A glutamate juts from the N-terminal helix of this target, a charged side chain with alanines and valines close by. The target is barstar, the barnase inhibitor, from Pseudonocardiaceae, and the binder is a nanobody.

Target sequence: MPADDQVDAVVDEVKARGAFPHVLDGSQVRDKVGALEAISAALSFPDYFGGNLDALYDCLRDLSWLQAGEHVLIWVGAEGLRAADPKAFSAIEGTLRDACEAANVARPLSVVFTD

Starting binder: EVQLVESGGGVVQPGGSLRLSCAASGFTISTVAMYWYRQAAGIERELIASILSDGSKIYVDSVKGRFTISRDNSENTMYLQMNSLRAEDTGLYYCARFDTMSGRIIYIRLYWGQGTLVTVSS

Backbone model:
Amino acid sequence: MPADDQVDAVVDEVKARGAFPHVLDGSQVRDKVGALEAISAALSFPDYFGGNLDALYDCLRDLSWLQAGEHVLIWVGAEGLRAADPKAFSAIEGTLRDACEAANVARPLSVVFTD
Amino acid sequence: EVQLVESGGGVVQPGGSLRLSCAASGFTISTVAMYWYRQAAGIERELIASILSDGSKIYVDSVKGRFTISRDNSENTMYLQMNSLRAEDTGLYYCARFDTMSGRIIYIRLYWGQGTLVTVSS
């Protein structure tokens, strides 16, 4: 199935529920540094982002530079990172999960992994 | 058990009409987005129409104005009304939904049925 059609369908549904979609093209993400950079770009992290997992967690819990409301990170092609660097993928997935569960009411965060 | 069963396909002349049905069981169609895909021979499946959880409808350009997606929540059934059919509309038509999980981390995959064949022949 075409990956672009699936991504478009997910984006459309996120918008329909009143949330803000943020697409991360994961097709070229192969290590932790690349993943942190891609997440930072997708969610427009401020220049003070330190480029590590603790910094990632802090930024994901903050999101004050974004509009109020639910934000959805849509990670397309995450299997590339899982295959290339499974330890990095596991650490980042865990950080995303922890941040989503701890996110404040003003800017709830959800993460969608898709192909 | 989630199941989707497509029906209503058949053979029709160019310019004709068909209405496809997608009977859903194991979930309530009004609570999720639903989709129609089609697959012509030698081509990957393509998304052609969507009905979103808020009722919004979205169509690809090649079917816009000719196809209408709808759902009947009392029958738990989605429809695709296809008018002004063309030879290039020939293919296997699938209804689909994403597999949704609770919580804030979601791993998307599609559920779809076996498909219903539409043949538009001159």

That glutamate is E13. The binder's CDR1 and CDR2 loops meet its helix, while CDR3 pairs backbone to backbone with the target strand carrying V111 and F113. Numbering runs sequentially along each chain, without an antibody scheme. Every structure and binding effect here is computed, not measured. Each trial edits the best design so far, called the working design.

## Trial 1

Is binding preserved in the D54I/I105D/I106W/I108E variant?

Prediction: No, it is reduced.

In the starting CDR3, I105 rests against target L96, R97, V111 and F113, while I106 and I108 both touch target V112. In CDR2, D54 meets target A16. The variant cannot be placed reliably. Two new carboxylates on largely nonpolar surfaces may be costly, but no single edit can be blamed.

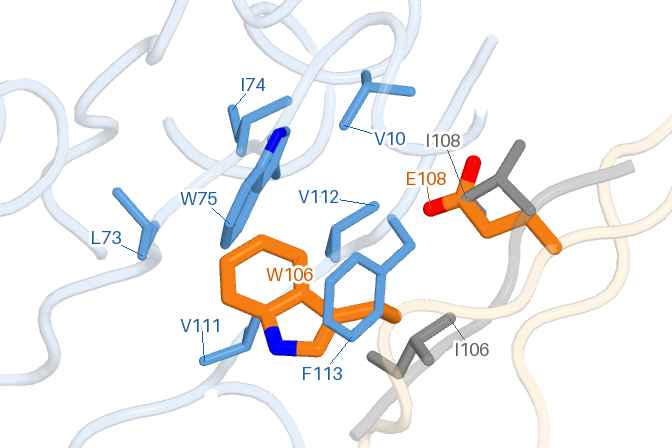
I108E and I106W laid onto the earlier pose near target V10, V112 and F113, with old side chains gray, new ones orange and target residues blue. Only one of the repeated predictions is pictured each time, with dashes for its possible hydrogen bonds; the description keeps to bonds found in a majority of the models.

## Trial 2

Does I108E alone leave binding better or worse than in the working design?

Prediction: Worse.

Binder I108 lies against target Q6, V10 and V112, and its backbone pairs with target F113. Glutamate yields no dependable pose, probably because a charge beside two valines gives up water without finding a partner.

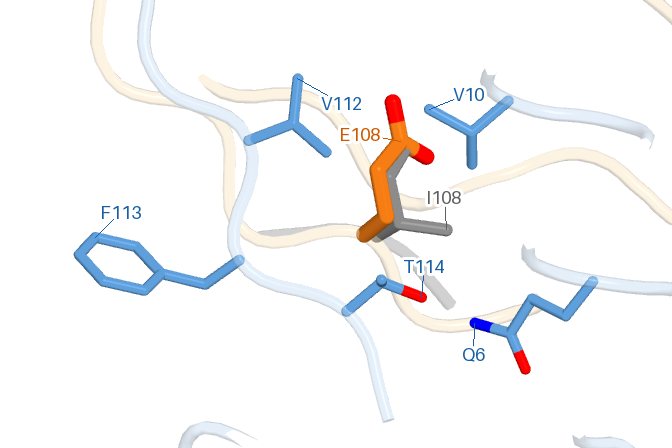
I108E with target Q6, V10, V112 and F113.

## Trial 3

In which direction does F98L shift affinity?

Prediction: Upward; affinity likely rises sharply.

In CDR3, F98 touches target Q6, A9 and V10, whereas leucine touches V10 and E13. Binder Y37 takes over from L47 at target D5, and binder M101 reaches target V14. The smaller side chain may let the helix settle more comfortably. F98L enters the working design.

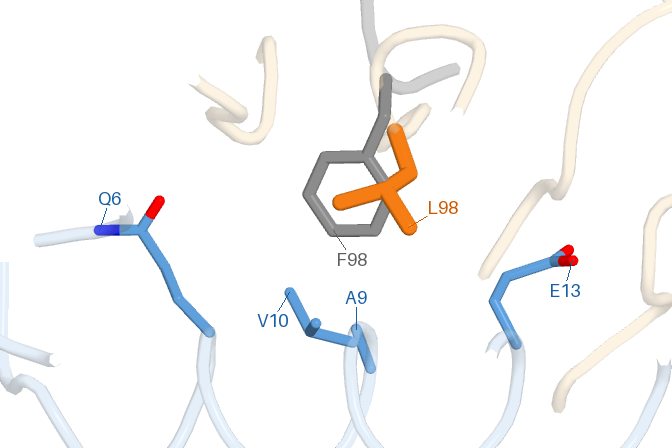
F98L with target Q6, A9, V10 and E13.

## Trial 4

If I29S/R104G/Y107R/L110I is made, does binding suffer?

Prediction: Yes, severely.

Binder I29, in CDR1, has no lasting target contact, but the CDR3 residues do. R104 forms a salt bridge with target E70, Y107 hydrogen-bonds to target E93, and L110 touches target Q6 and A9. The variant's placement is uncertain, so loss of those polar pairings is only a possible cause.

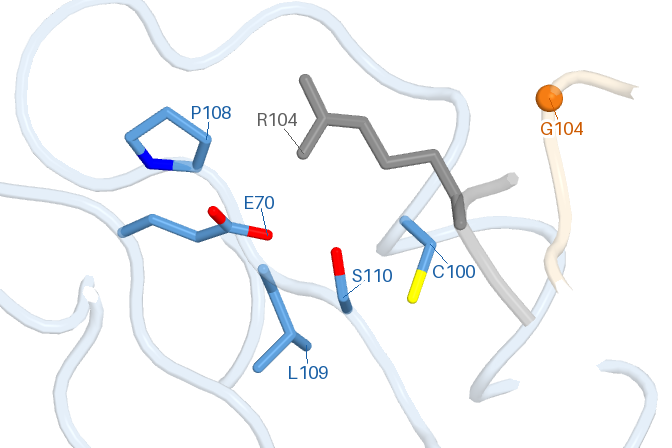
R104G laid onto the earlier pose near target E70, C100 and S110.

## Trial 5

Does the I58K variant preserve binding?

Prediction: No, binding weakens.

In CDR2, lysine turns a simple contact with target D12 into a salt bridge. Elsewhere, binder Y37 loses its hydrogen bond to the backbone of target D5, and binder W112 loses touch with D5. These losses may outweigh the charge pair, and the edit is set aside.

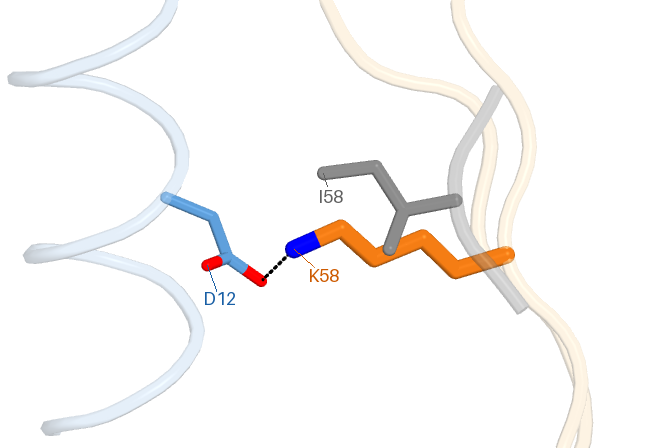
I58K with target D12.

## Trial 6

Is binding better or worse with L52K/Y107R/I108L/L110I?

Prediction: Much worse.

In CDR2, L52 covers target D12 and A16, but lysine finds no steady partner. Binder R107 gives up tyrosine's hydrogen bond to target E93 and sits near target R82, where like charges may repel. Binder L108 keeps the strand pairing and I110 still touches target Q6, yet the pose shifts. The individual effects cannot be separated.

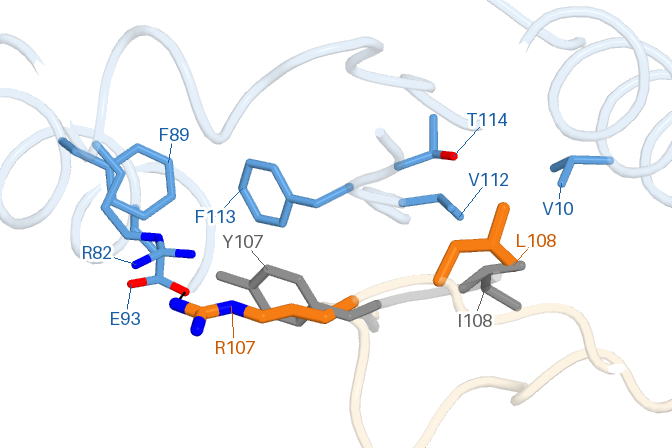
I108L and Y107R with target V10, R82, E93 and F113.

## Trial 7

Which way does S53R move affinity?

Prediction: Downward; affinity likely drops steeply.

S53, in CDR2, hydrogen-bonds to target E13 through both its backbone and its hydroxyl. With arginine, no trustworthy pose emerges. Although the charges are complementary, this close arrangement seems to need a short side chain.

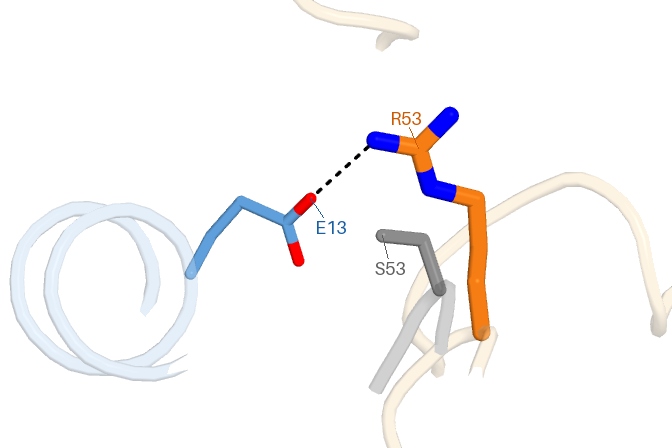
S53R with target E13.

## Trial 8

Does binding suffer with M101R?

Prediction: Yes, greatly.

M101, in CDR3, lies against target E13 and V14, with a backbone hydrogen bond to target R17. Arginine merely grazes R17, and binder L98 loses its contact with target E13. Lost packing and a positive charge beside another arginine are plausible causes.

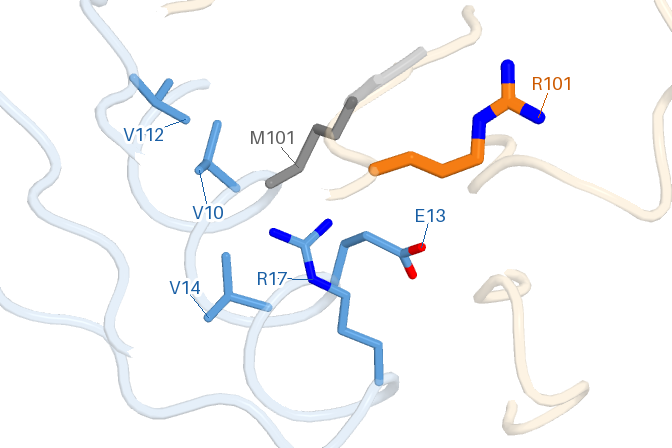
M101R with target E13, V14 and R17.

## Trial 9

Is binding preserved with T100I/M101N/I108L/L110I?

Prediction: Preserved and improved.

Binder T100 has no stable contact, whereas isoleucine nestles among target V10, E13, V14 and V112 and hydrogen-bonds through its backbone to R17. Binder N101 trades methionine's packing for hydrogen bonds to target E13 and R17. Binder L108 keeps the strand pairing, and I110 stays against target Q6. Filling the space between helix and strand probably helps, though no edit is tested alone. All four CDR3 edits join the working design.

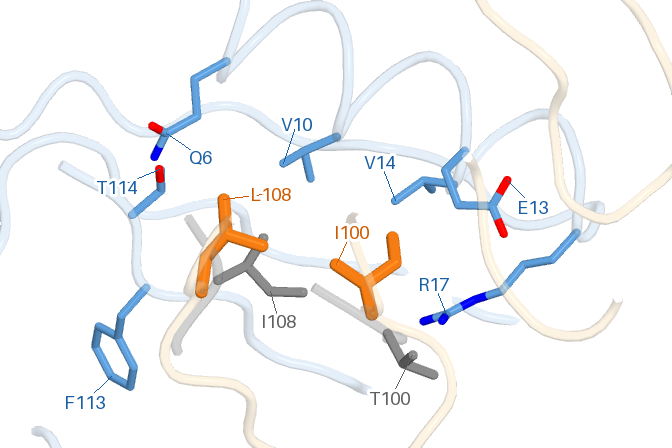
I108L and T100I with target V10, E13, V14 and F113.

## Trial 10

Does L52H leave binding better or worse?

Prediction: Far worse.

Histidine keeps leucine's contact with target D12 and adds a hydrogen bond to E13, but it leaves A16. Framework contacts with target P2 and D5 also disappear. The new bond apparently cannot replace the fit of an aliphatic side chain.

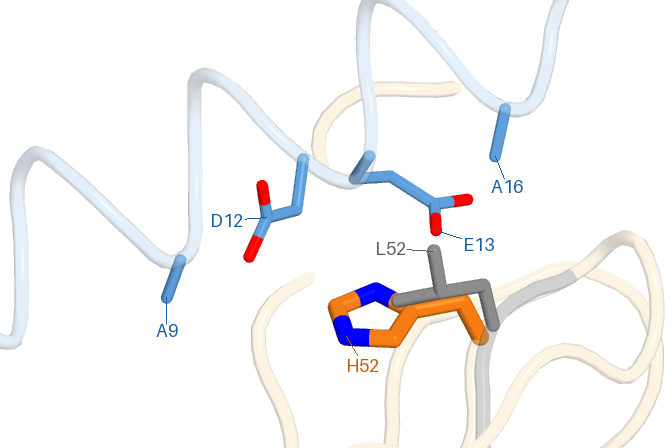
L52H with target D12, E13 and A16.

## Trial 11

In which direction does L52R shift affinity?

Prediction: Downward, likely by a wide margin.

Arginine forms a salt bridge with target E13 but abandons leucine's contacts with D12 and A16. Binder Y35 also switches its hydrogen bond from the backbone of target A9 to E13. Lysine, histidine and arginine all lose target A16, suggesting that nonpolar contact matters more here than charge.

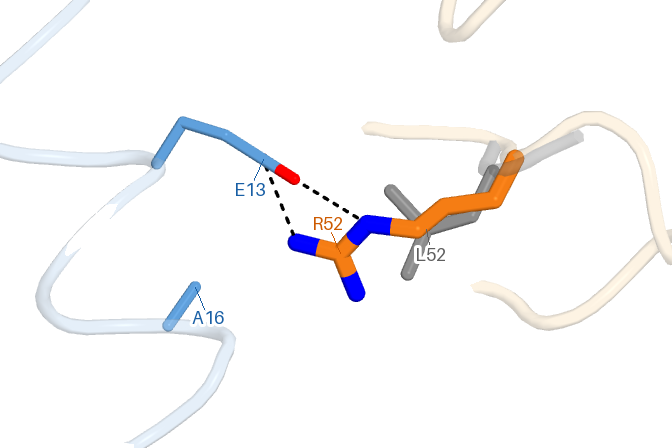
L52R near target E13 and A16, with the old binder laid onto the new pose.

## Trial 12

If S53R is made in the present working design, does binding suffer?

Prediction: Yes, heavily.

Serine's hydrogen bonds to target E13 give way to a glancing contact. Its CDR2 neighbours are affected too: L52 loses target D12 and D54 loses target A16. Arginine's bulk may push the loop off the helix.

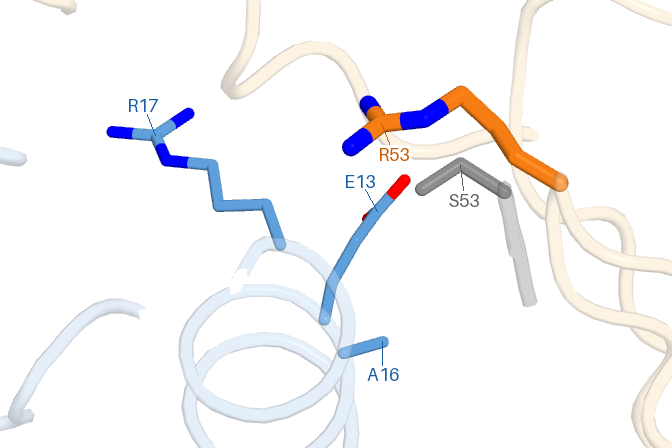
S53R with target E13, A16 and R17.

## Trial 13

Is binding preserved in the I100E variant?

Prediction: No, it is greatly reduced.

Binder I100 contacts target V10, E13, V14 and V112, while glutamate only brushes R17. Binder N101 also loses its hydrogen bonds to target E13 and R17. A valine-lined patch bordered by a glutamate is presumably a poor home for another negative charge.

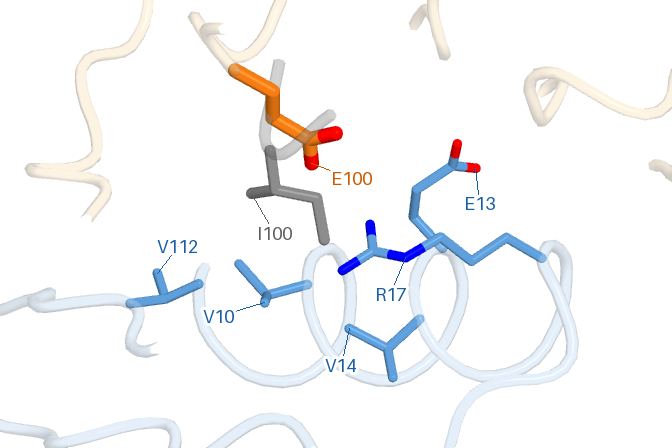
I100E with target V10, E13, V14, R17 and V112.

## Trial 14

Is binding better or worse after A33Y/I100M/I105Q/I110T?

Prediction: Much worse.

A33, in CDR1, sits against target E13, where tyrosine could crowd the interface. The other edits replace CDR3 isoleucines: I100 on the valine patch, I105 against target R97, C100, V111 and F113, and I110 against target Q6. Altered shape and added polarity may both hurt, but without a reliable pose the cause stays open.

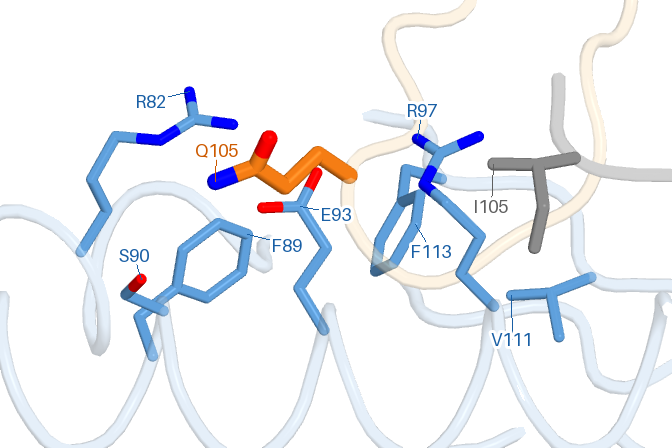
I105Q laid onto the earlier pose near target R97, V111 and F113.

## Trial 15

Which way does I58K move affinity in the present working design?

Prediction: Upward; affinity likely rises a great deal.

Lysine again replaces isoleucine's contact with a salt bridge to target D12. This time binder Y37 gains a hydrogen bond to target D5 and binder Y35 reaches target M1, although some other contacts lapse. The same edit is unfavorable in trial 5, so the salt bridge alone cannot explain the result. Its value appears to depend on the CDR3 edits adopted since. I58K joins the working design.

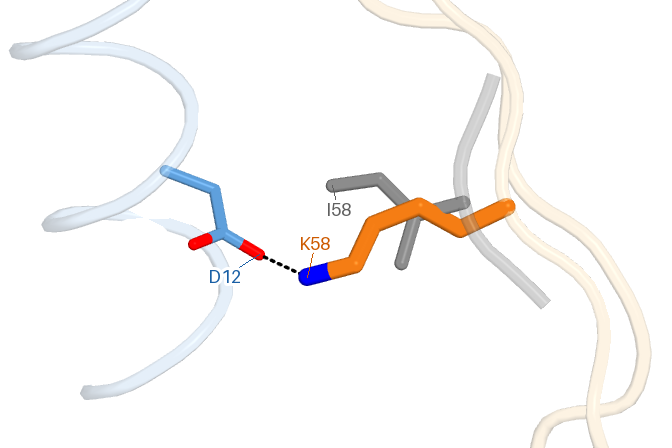
I58K with target D12.

## Trial 16

If L108N is made, does binding suffer?

Prediction: Yes, badly.

Like leucine, asparagine pairs its backbone with target F113 and touches T114, and it adds hydrogen bonds to Q6 and T114. However, binder Y35 loses target M1, and binder Y37 loses its bond to target D5. The amide's new bonds may not repay the cost of leaving water.

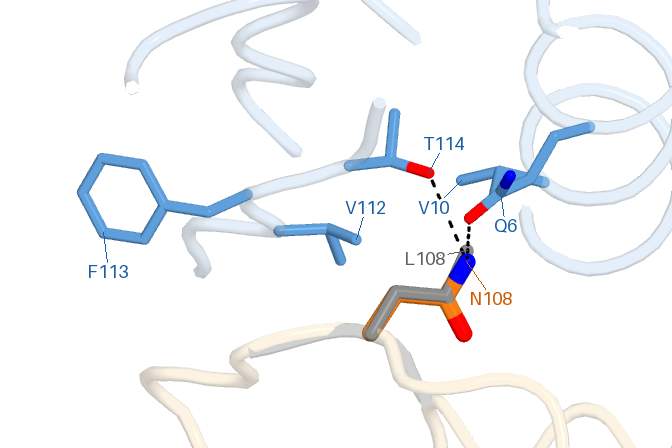
L108N with target Q6, F113 and T114.

## Trial 17

Does D54S/N101S/R104G/I105V preserve binding?

Prediction: No, it is sharply reduced.

Binder S54 still touches target A16, and V105 occupies much the same patch as isoleucine. But binder S101 loses asparagine's hydrogen bonds to target E13 and R17. Binder G104 keeps the backbone pairing with target V111 while losing arginine's links to E70 and S110. These polar losses are plausible causes, though neither edit is isolated.

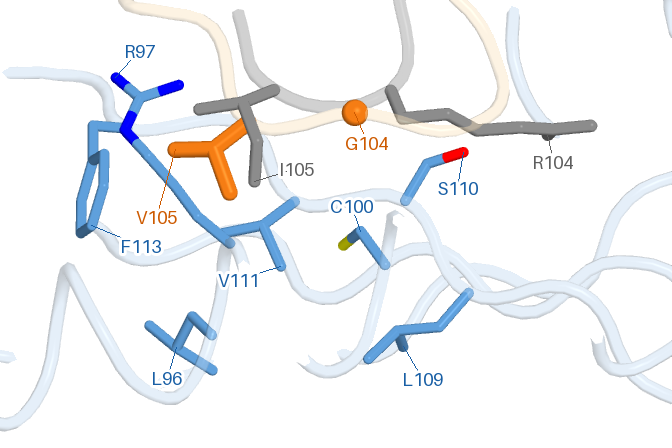
I105V and R104G with target R97, S110, V111 and F113.

## Trial 18

Does I105A leave binding better or worse?

Prediction: Far worse.

Alanine still touches target R97 and V111 and gains a backbone hydrogen bond to R97, but it lacks isoleucine's reach to C100 and F113. Binder I100 also slips from target V14. A methyl group is probably too small to fill this patch.

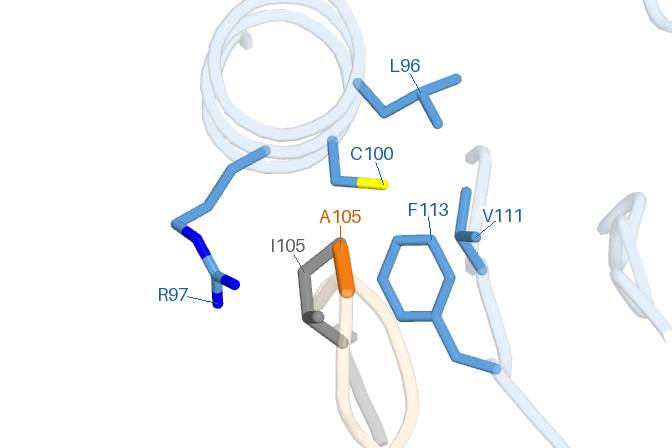
I105A with target R97, C100, V111 and F113.

## The resulting design

The best design overall carries I58K/F98L/T100I/M101N/I108L/L110I. It is predicted to bind far better than the start, with a confidently modelled interface.

Final binder: EVQLVESGGGVVQPGGSLRLSCAASGFTISTVAMYWYRQAAGIERELIASILSDGSKKYVDSVKGRFTISRDNSENTMYLQMNSLRAEDTGLYYCARLDINSGRIIYLRIYWGQGTLVTVSS

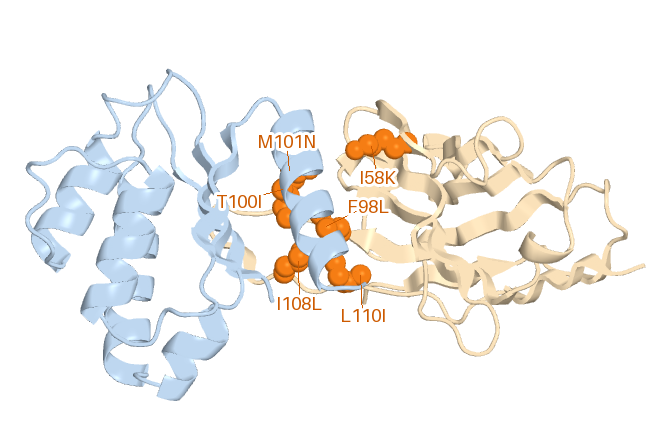
The whole final complex, with the target pale blue, the binder pale orange and side chains that differ from the start as orange spheres.

The predictions favor a CDR3 that pairs with the target strand through the backbones of binder residues 104, 106 and 108. They favor substantial aliphatic side chains at binder position 100 for the valine patch, at 105 beside target V111 and F113, and at 108 beside target Q6, with leucine preferred over phenylalanine at 98. Around this core, binder N101 bonds to target E13 and R17, R104 to target E70, and Y107 to target E93, though support for these three comes from combined edits.

Along the target helix, the predictions favor leucine at binder position 52 and a small hydrogen-bonding serine at 53 for target E13. Lysine at 58 suits target D12, but only with the revised CDR3. The changes to avoid are charge at binder positions 100 or 108, an amide at 108, arginine at 53 or 101, polar replacements at 52, and shrinking 105 to alanine. On this target, a new hydrogen bond or salt bridge is seldom predicted to make up for lost nonpolar packing.